A tryptophan in a loop of the target, a molybdopterin-dependent oxidoreductase from Moritella, offers its broad indole ring to a 63-residue minibinder. Around it lie other hydrophobic side chains and several charged ones. Every structure and binding outcome here is computed, not measured.

Target sequence: MLIIIKNKTMRKNNVTIRFISVLLTFISFFSYGTDNTIFKVENCKNKQAVNFTMPELRVLESAEITTLLPWKKQEHRYLGVYLENIIRRVDGHGLEAIHVHAKNAYSVKITAAELQQHKYMLAYAIDDEAITRRHKGPLILMRDLSAVSIDDIHELNVVINLVWFVESIDINCGITH

Starting binder: MPKPPEFDTPEEAEAALDHLADQGFKDAKFLRGFLEELDEDEKKKFLKKNKEEIKKLLKEYYQ

Computed backbone of the complex, before any changes:
């Protein structure tokens, strides 16, 4: 019984150690998975691209804007990342334009001039709540409209650059239609 | 060459947007979705205020 127990214990210990190592490897492999990507930025000129999960976006330097958006009835507090900080991660030198893509297939081109004139933010929270799909989330491209007169927040050139359901942005991709 | 959409009233503009959205034009789909978030007074003001810019935006439909 002692010899059999020692052999079984040694075999069990070896199998248990290998099983634990395999399990830890699987956990680490799953931790490196990218299935949780919610946003991608790509620079078409240099081919740099970054994928973000929501936690990865939230660890970037955050910004907060309190403003009235054109489809809202009152001001809300928006938390997000300034777009310039996202663009910088894929080398924003020589910025000519971006294309913003939404999950509903909407897209818009925003010129470097527009981005220099207005500081856009990729918002991921409204009043400390994650943005649900019903509220046009999880990501909304927006900017501070508090300096825009109440008569002007509904101007088409303001509205068209406010993007619901944002899923990706590409930078300096061709002007081809 | 077909003509750009013609509309003078908010109701005509909304009907044109709805028609083009049904045909799958992305800008018209966007504007229809945005207008659904507005009440009737806001919708009318938006369509009246932006009549010429909406026509320009939809110009691609005729290219």

The binder meets this tryptophan, Trp164, and the surrounding surface with its second and third helices. Each round mutates the parent sequence, the best design so far.

## Round 1: K26D and G33V

In helix 2, Lys26 grazes target Tyr106, and Gly33 grazes target Trp164. The K26D/G33V variant is predicted to bind less strongly. Asp26 rests against Tyr106 and hydrogen-bonds to target Ser107, while Val33 meets Trp164. These added contacts do not explain the loss.

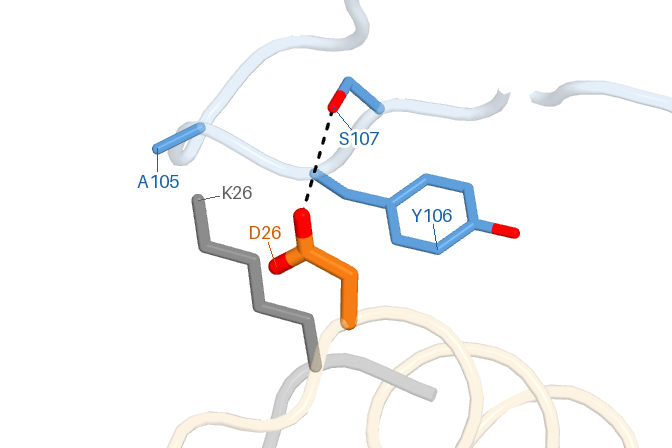
K26D near target Tyr106 and Ser107, with the old side chain gray, the new one orange and target residues blue. The close-ups each come from a single predicted structure, whose polar contacts are dashed; some don't hold up in repeat predictions, and the text doesn't count them.

## Round 2: L38A and E42G

Loop residue Leu38 brushes target Pro70, Trp71 and His154, while Glu42 in helix 3 forms a salt bridge with target Lys73. Relative to the parent sequence, L38A/E42G is expected to bind far worse. No reliable complex emerges. Lost bulk, lost charge or a helix loosened by glycine could each contribute.

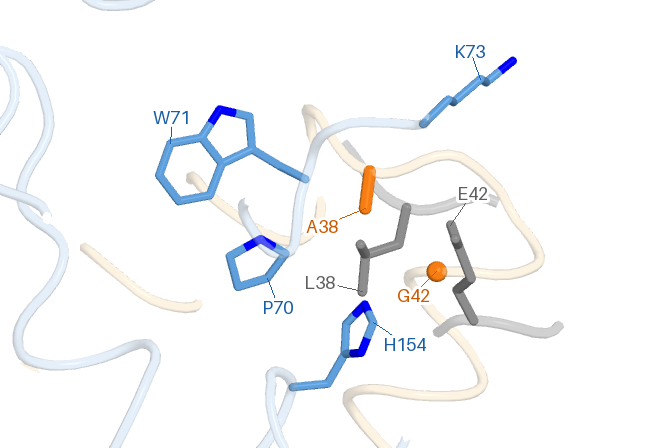
L38A and E42G with target Pro70, Trp71, Lys73 and His154.

## Round 3: K49V and E53D

In helix 3, Lys49 pairs with target Glu155 and hydrogen-bonds to the backbone of target Asp151. Glu53 lies against target Leu156. Following K49V/E53D, the binder is predicted to bind much more weakly, and its placement is uncertain. Valine cannot make lysine's polar contacts, though the mutations are not tested separately.

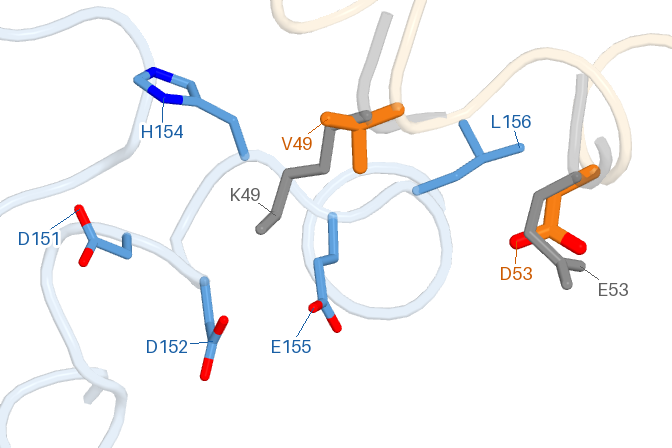
K49V and E53D with target Asp151, Glu155 and Leu156.

## Round 4: D39V

Asp39, in the loop between the helices, also forms a salt bridge with target Lys73. Engineered into the parent sequence, D39V greatly loosens predicted binding, leaving no dependable pose. Valine removes the charge and may also disturb the turn into helix 3.

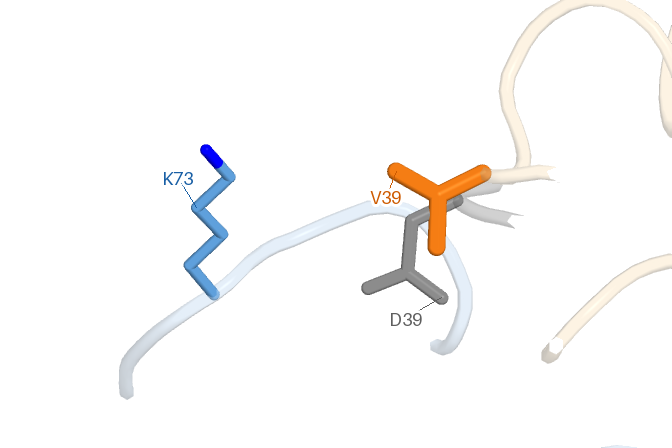
D39V beside target Lys73.

## Round 5: F34M

Phe34 in helix 2 nestles among target Pro70, Trp71, Val159 and Trp164. F34M appears highly detrimental to predicted binding, and the binder finds no convincing position. Methionine is hydrophobic too, so this cluster probably needs the shape of a flat, rigid ring.

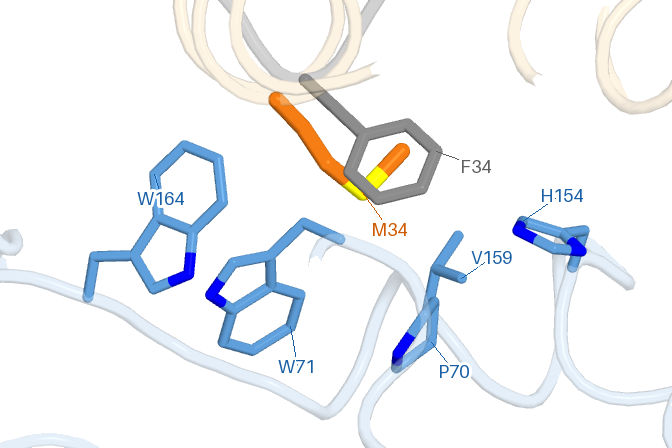
F34M among target Pro70, Trp71, Val159 and Trp164.

## Round 6: E37R

Glu37 in helix 2 touches target Trp164 and forms a salt bridge with target Lys136. The E37R variant is expected to bind far less strongly. Its pose is unresolved, but reversing the charge would plausibly turn attraction to Lys136 into repulsion.

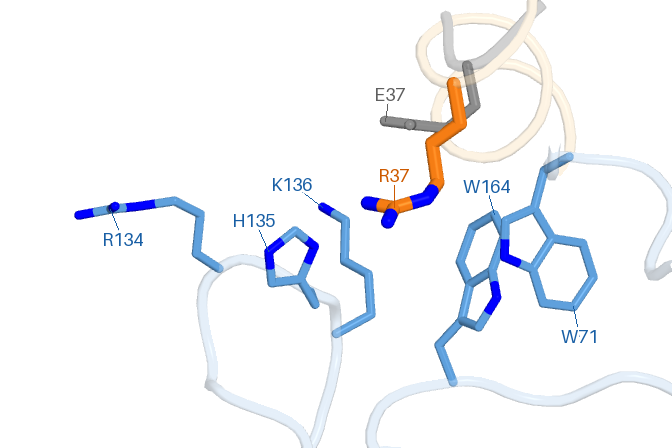
E37R near target Lys136 and Trp164.

## Round 7: K49R and N50Y

Lys49 pairs with target Glu155, and neighboring Asn50 hydrogen-bonds to the target backbone at His154 and Leu156. Relative to the parent sequence, K49R/N50Y is predicted to bind much worse, with no trustworthy complex. Arginine keeps the charge, so suspicion falls on replacing a compact amide with bulky tyrosine, although neither mutation is isolated.

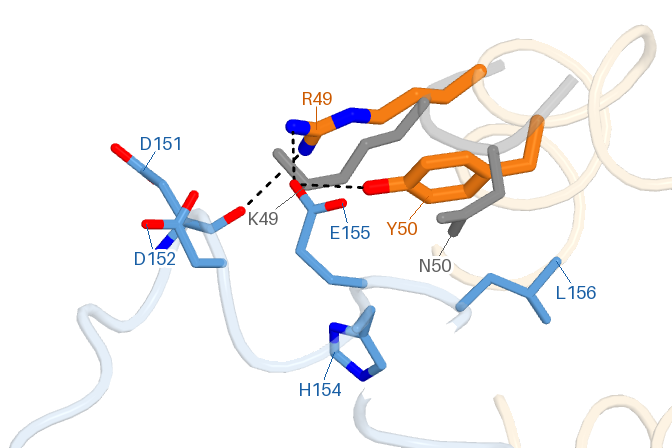
K49R and N50Y with target His154, Glu155 and Leu156.

## Round 8: E53M and L57I

Glu53 and Leu57, a turn apart on helix 3, both touch target Leu156. Following E53M/L57I, the binder is expected to bind more weakly. Both replacements still meet Leu156, and Met53 also reaches target Asn157. Binder Phe34 and Phe46 gain contacts too, so the contacts leave this decline unexplained.

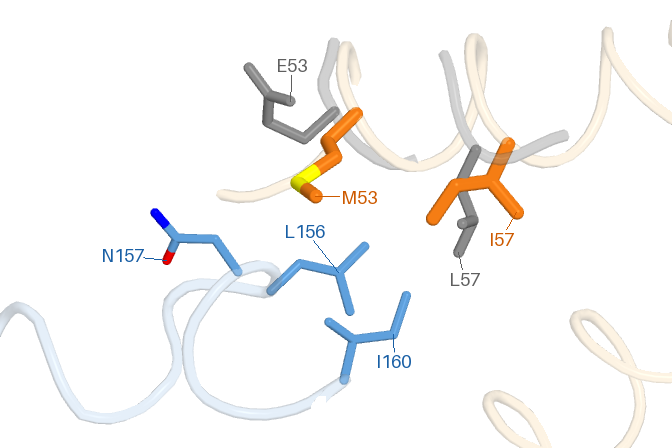
E53M and L57I around target Leu156 and Asn157.

## Round 9: F46L and N50F

Phe46 in helix 3 leans on target His154 and Val159, while Asn50 bonds to the target backbone. Together, F46L and N50F sharply loosen predicted binding, and no credible pose results. Leucine gives up an aromatic face and phenylalanine cannot replace the amide's hydrogen bonds, so either could be responsible.

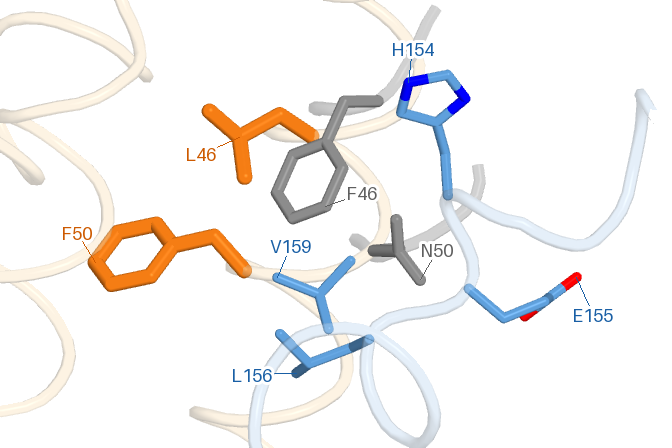
F46L and N50F overlaid on the parent pose, with target His154, Leu156 and Val159.

## Round 10: E53D and I54L

In helix 3, Glu53 rests on target Leu156, which Ile54 only skims. E53D/I54L appears beneficial to predicted binding and becomes the parent sequence. Leu54 now sits against Leu156. Asp53 keeps that contact but brings its negative charge near target Glu155, and binder Phe30 loses touch with target Ile160. Leucine's different branching may improve the fit, though the pair shares the credit.

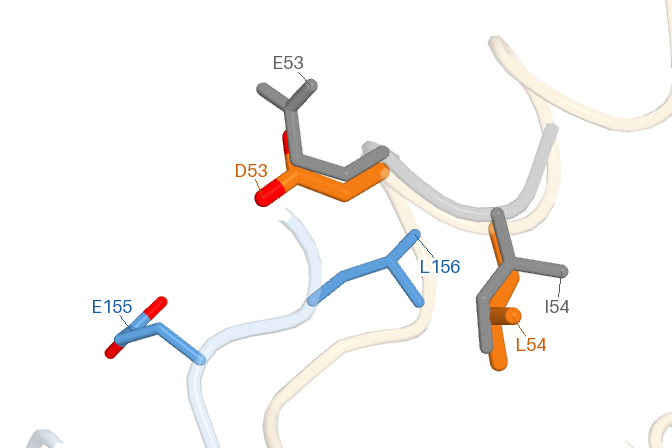
E53D and I54L with target Glu155 and Leu156.

## Round 11: F46L

In the new parent sequence, Phe46 lies against target His154. The F46L variant is predicted to bind far less strongly and cannot be placed reliably. With this mutation now isolated, the likely lesson is that histidine's ring is better matched by an aromatic partner than by the smaller leucine.

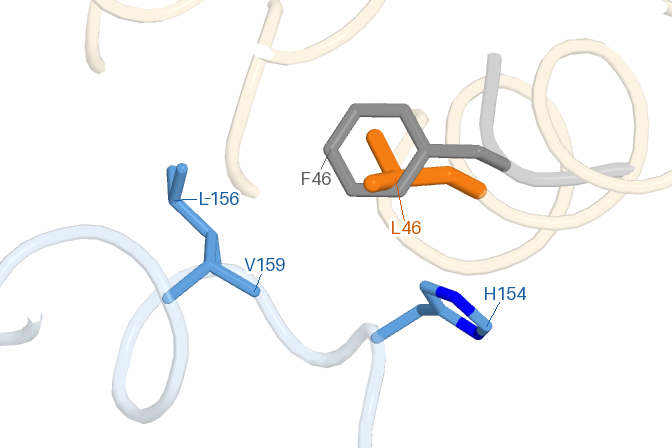
F46L near target His154, Leu156 and Val159.

## Round 12: F30M and L38A

Phe30 in helix 2 contacts target Tyr106 and Val159, while Leu38 lightly touches target Pro70 and Trp71. Relative to the parent sequence, F30M/L38A is expected to bind far worse, and the modelled arrangement is unreliable. Both mutations may thin the hydrophobic face. L38A has now featured in two large losses, but never alone.

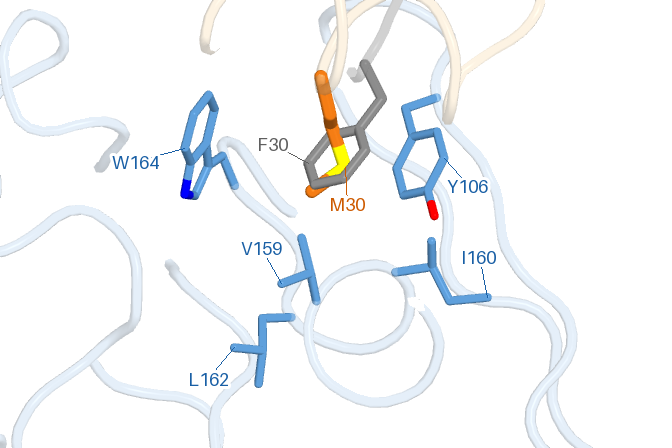
F30M overlaid on the parent pose, with target Tyr106, Val159 and Trp164.

## Round 13: G33E

Gly33, having no side chain, makes only glancing contact with target Trp164. Following G33E, the binder is predicted to bind more strongly, and the mutation is carried forward. Glu33 hydrogen-bonds to target Asn104, although binder Lys49 loses its bond to the target's Asp151 backbone. The new bond may help, as may glutamate's greater tendency to form a helix.

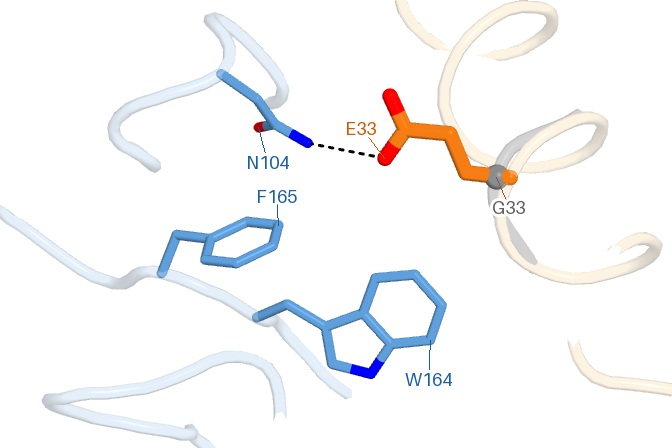
G33E near target Asn104 and Trp164.

## Round 14: F30M and E33I

Phe30 now touches target Tyr106, Val159 and Trp164, and Glu33 bonds to target Asn104. Introduced together, F30M and E33I greatly loosen predicted binding. Met30 keeps Tyr106 but trades Val159 and Trp164 for target Ile160. Ile33 meets Trp164 and gives up the hydrogen bond, while binder Lys49 regains its backbone bond. Losing the ring may matter, as may placing a beta-branched residue, a poorer helix former, at 33.

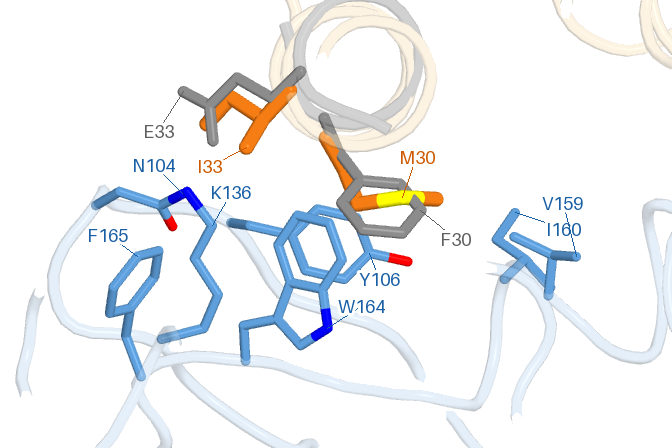
F30M and E33I with target Asn104, Tyr106, Val159, Ile160 and Trp164.

## Round 15: N50M

Asn50 touches target Glu155 and Leu156 and hydrogen-bonds to the target backbone at His154 and Leu156. N50M appears severely detrimental to predicted binding, with no well-defined complex. Like the tyrosine and phenylalanine tried earlier, methionine lacks the short amide that probably satisfies these backbone groups.

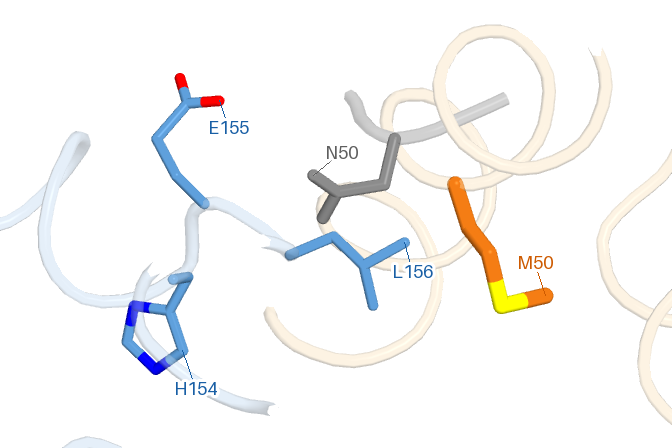
N50M overlaid on the parent pose, with target His154, Glu155 and Leu156.

## Round 16: D27Y and D53E

Asp27 in helix 2 skirts target Tyr106 and Ser107, while Asp53 touches target Leu156 close to Glu155. The D27Y/D53E variant is predicted to bind more strongly and is kept. Tyr27 settles against Tyr106, binder Lys26 rests on Ser107, and Glu53 retains Leu156 without the close like-charge approach. Binder Glu33 loses its Asn104 bond, and Glu37 leaves target Trp164. Aromatic packing and eased repulsion could both contribute.

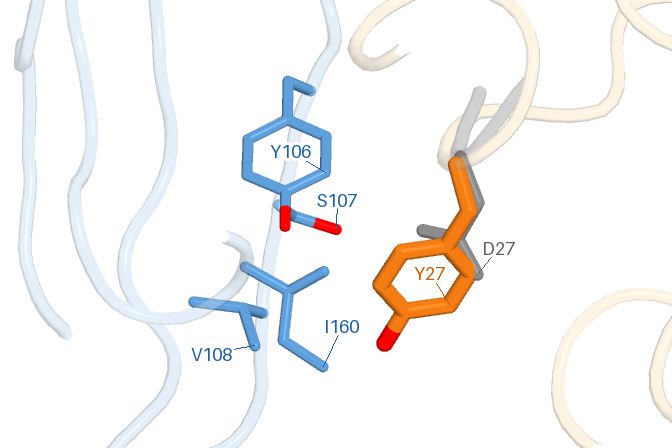
D27Y with target Tyr106 and Ser107.

## What the target wants

The round 16 design is the best overall. It carries D27Y, G33E and I54L, has a confidently modelled interface, and is predicted to bind far better than the start.

Final binder: MPKPPEFDTPEEAEAALDHLADQGFKYAKFLREFLEELDEDEKKKFLKKNKEELKKLLKEYYQ

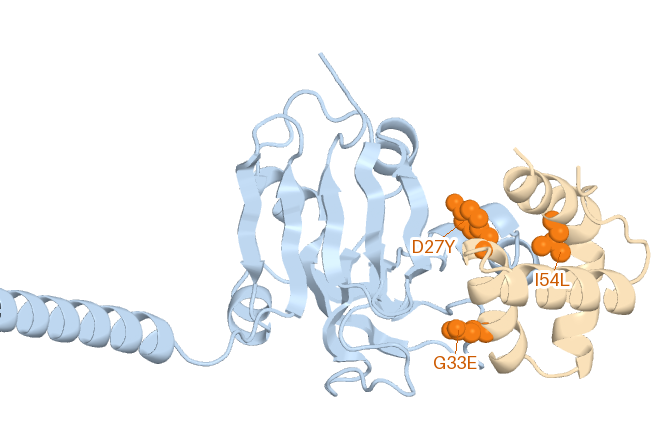
The final complex, with the target pale blue, the binder pale orange and side chains that differ from the start as orange spheres.

The predictions favor an aromatic center: binder Phe34 among target Pro70, Trp71, Val159 and Trp164, and Phe46 against target His154. Support for binder Phe30 and Tyr27 beside target Tyr106, and for Leu54 and Leu57 around target Leu156, comes only from paired mutations.

Among polar residues, they favor binder Asn50 against the target backbone and glutamate over glycine at 33, even though its hydrogen bond does not persist. Charges are best kept complementary, with binder Glu37 facing target Lys136, Asp39 and Glu42 near target Lys73, and Lys45 and Lys49 facing target Asp151 and Glu155.

The predictions argue against replacing the rings at 34 and 46 with non-aromatic chains, putting large hydrophobic residues at 50, reversing the charge at 37 or placing valine at 39. Extra contacts alone do not guarantee better predicted binding.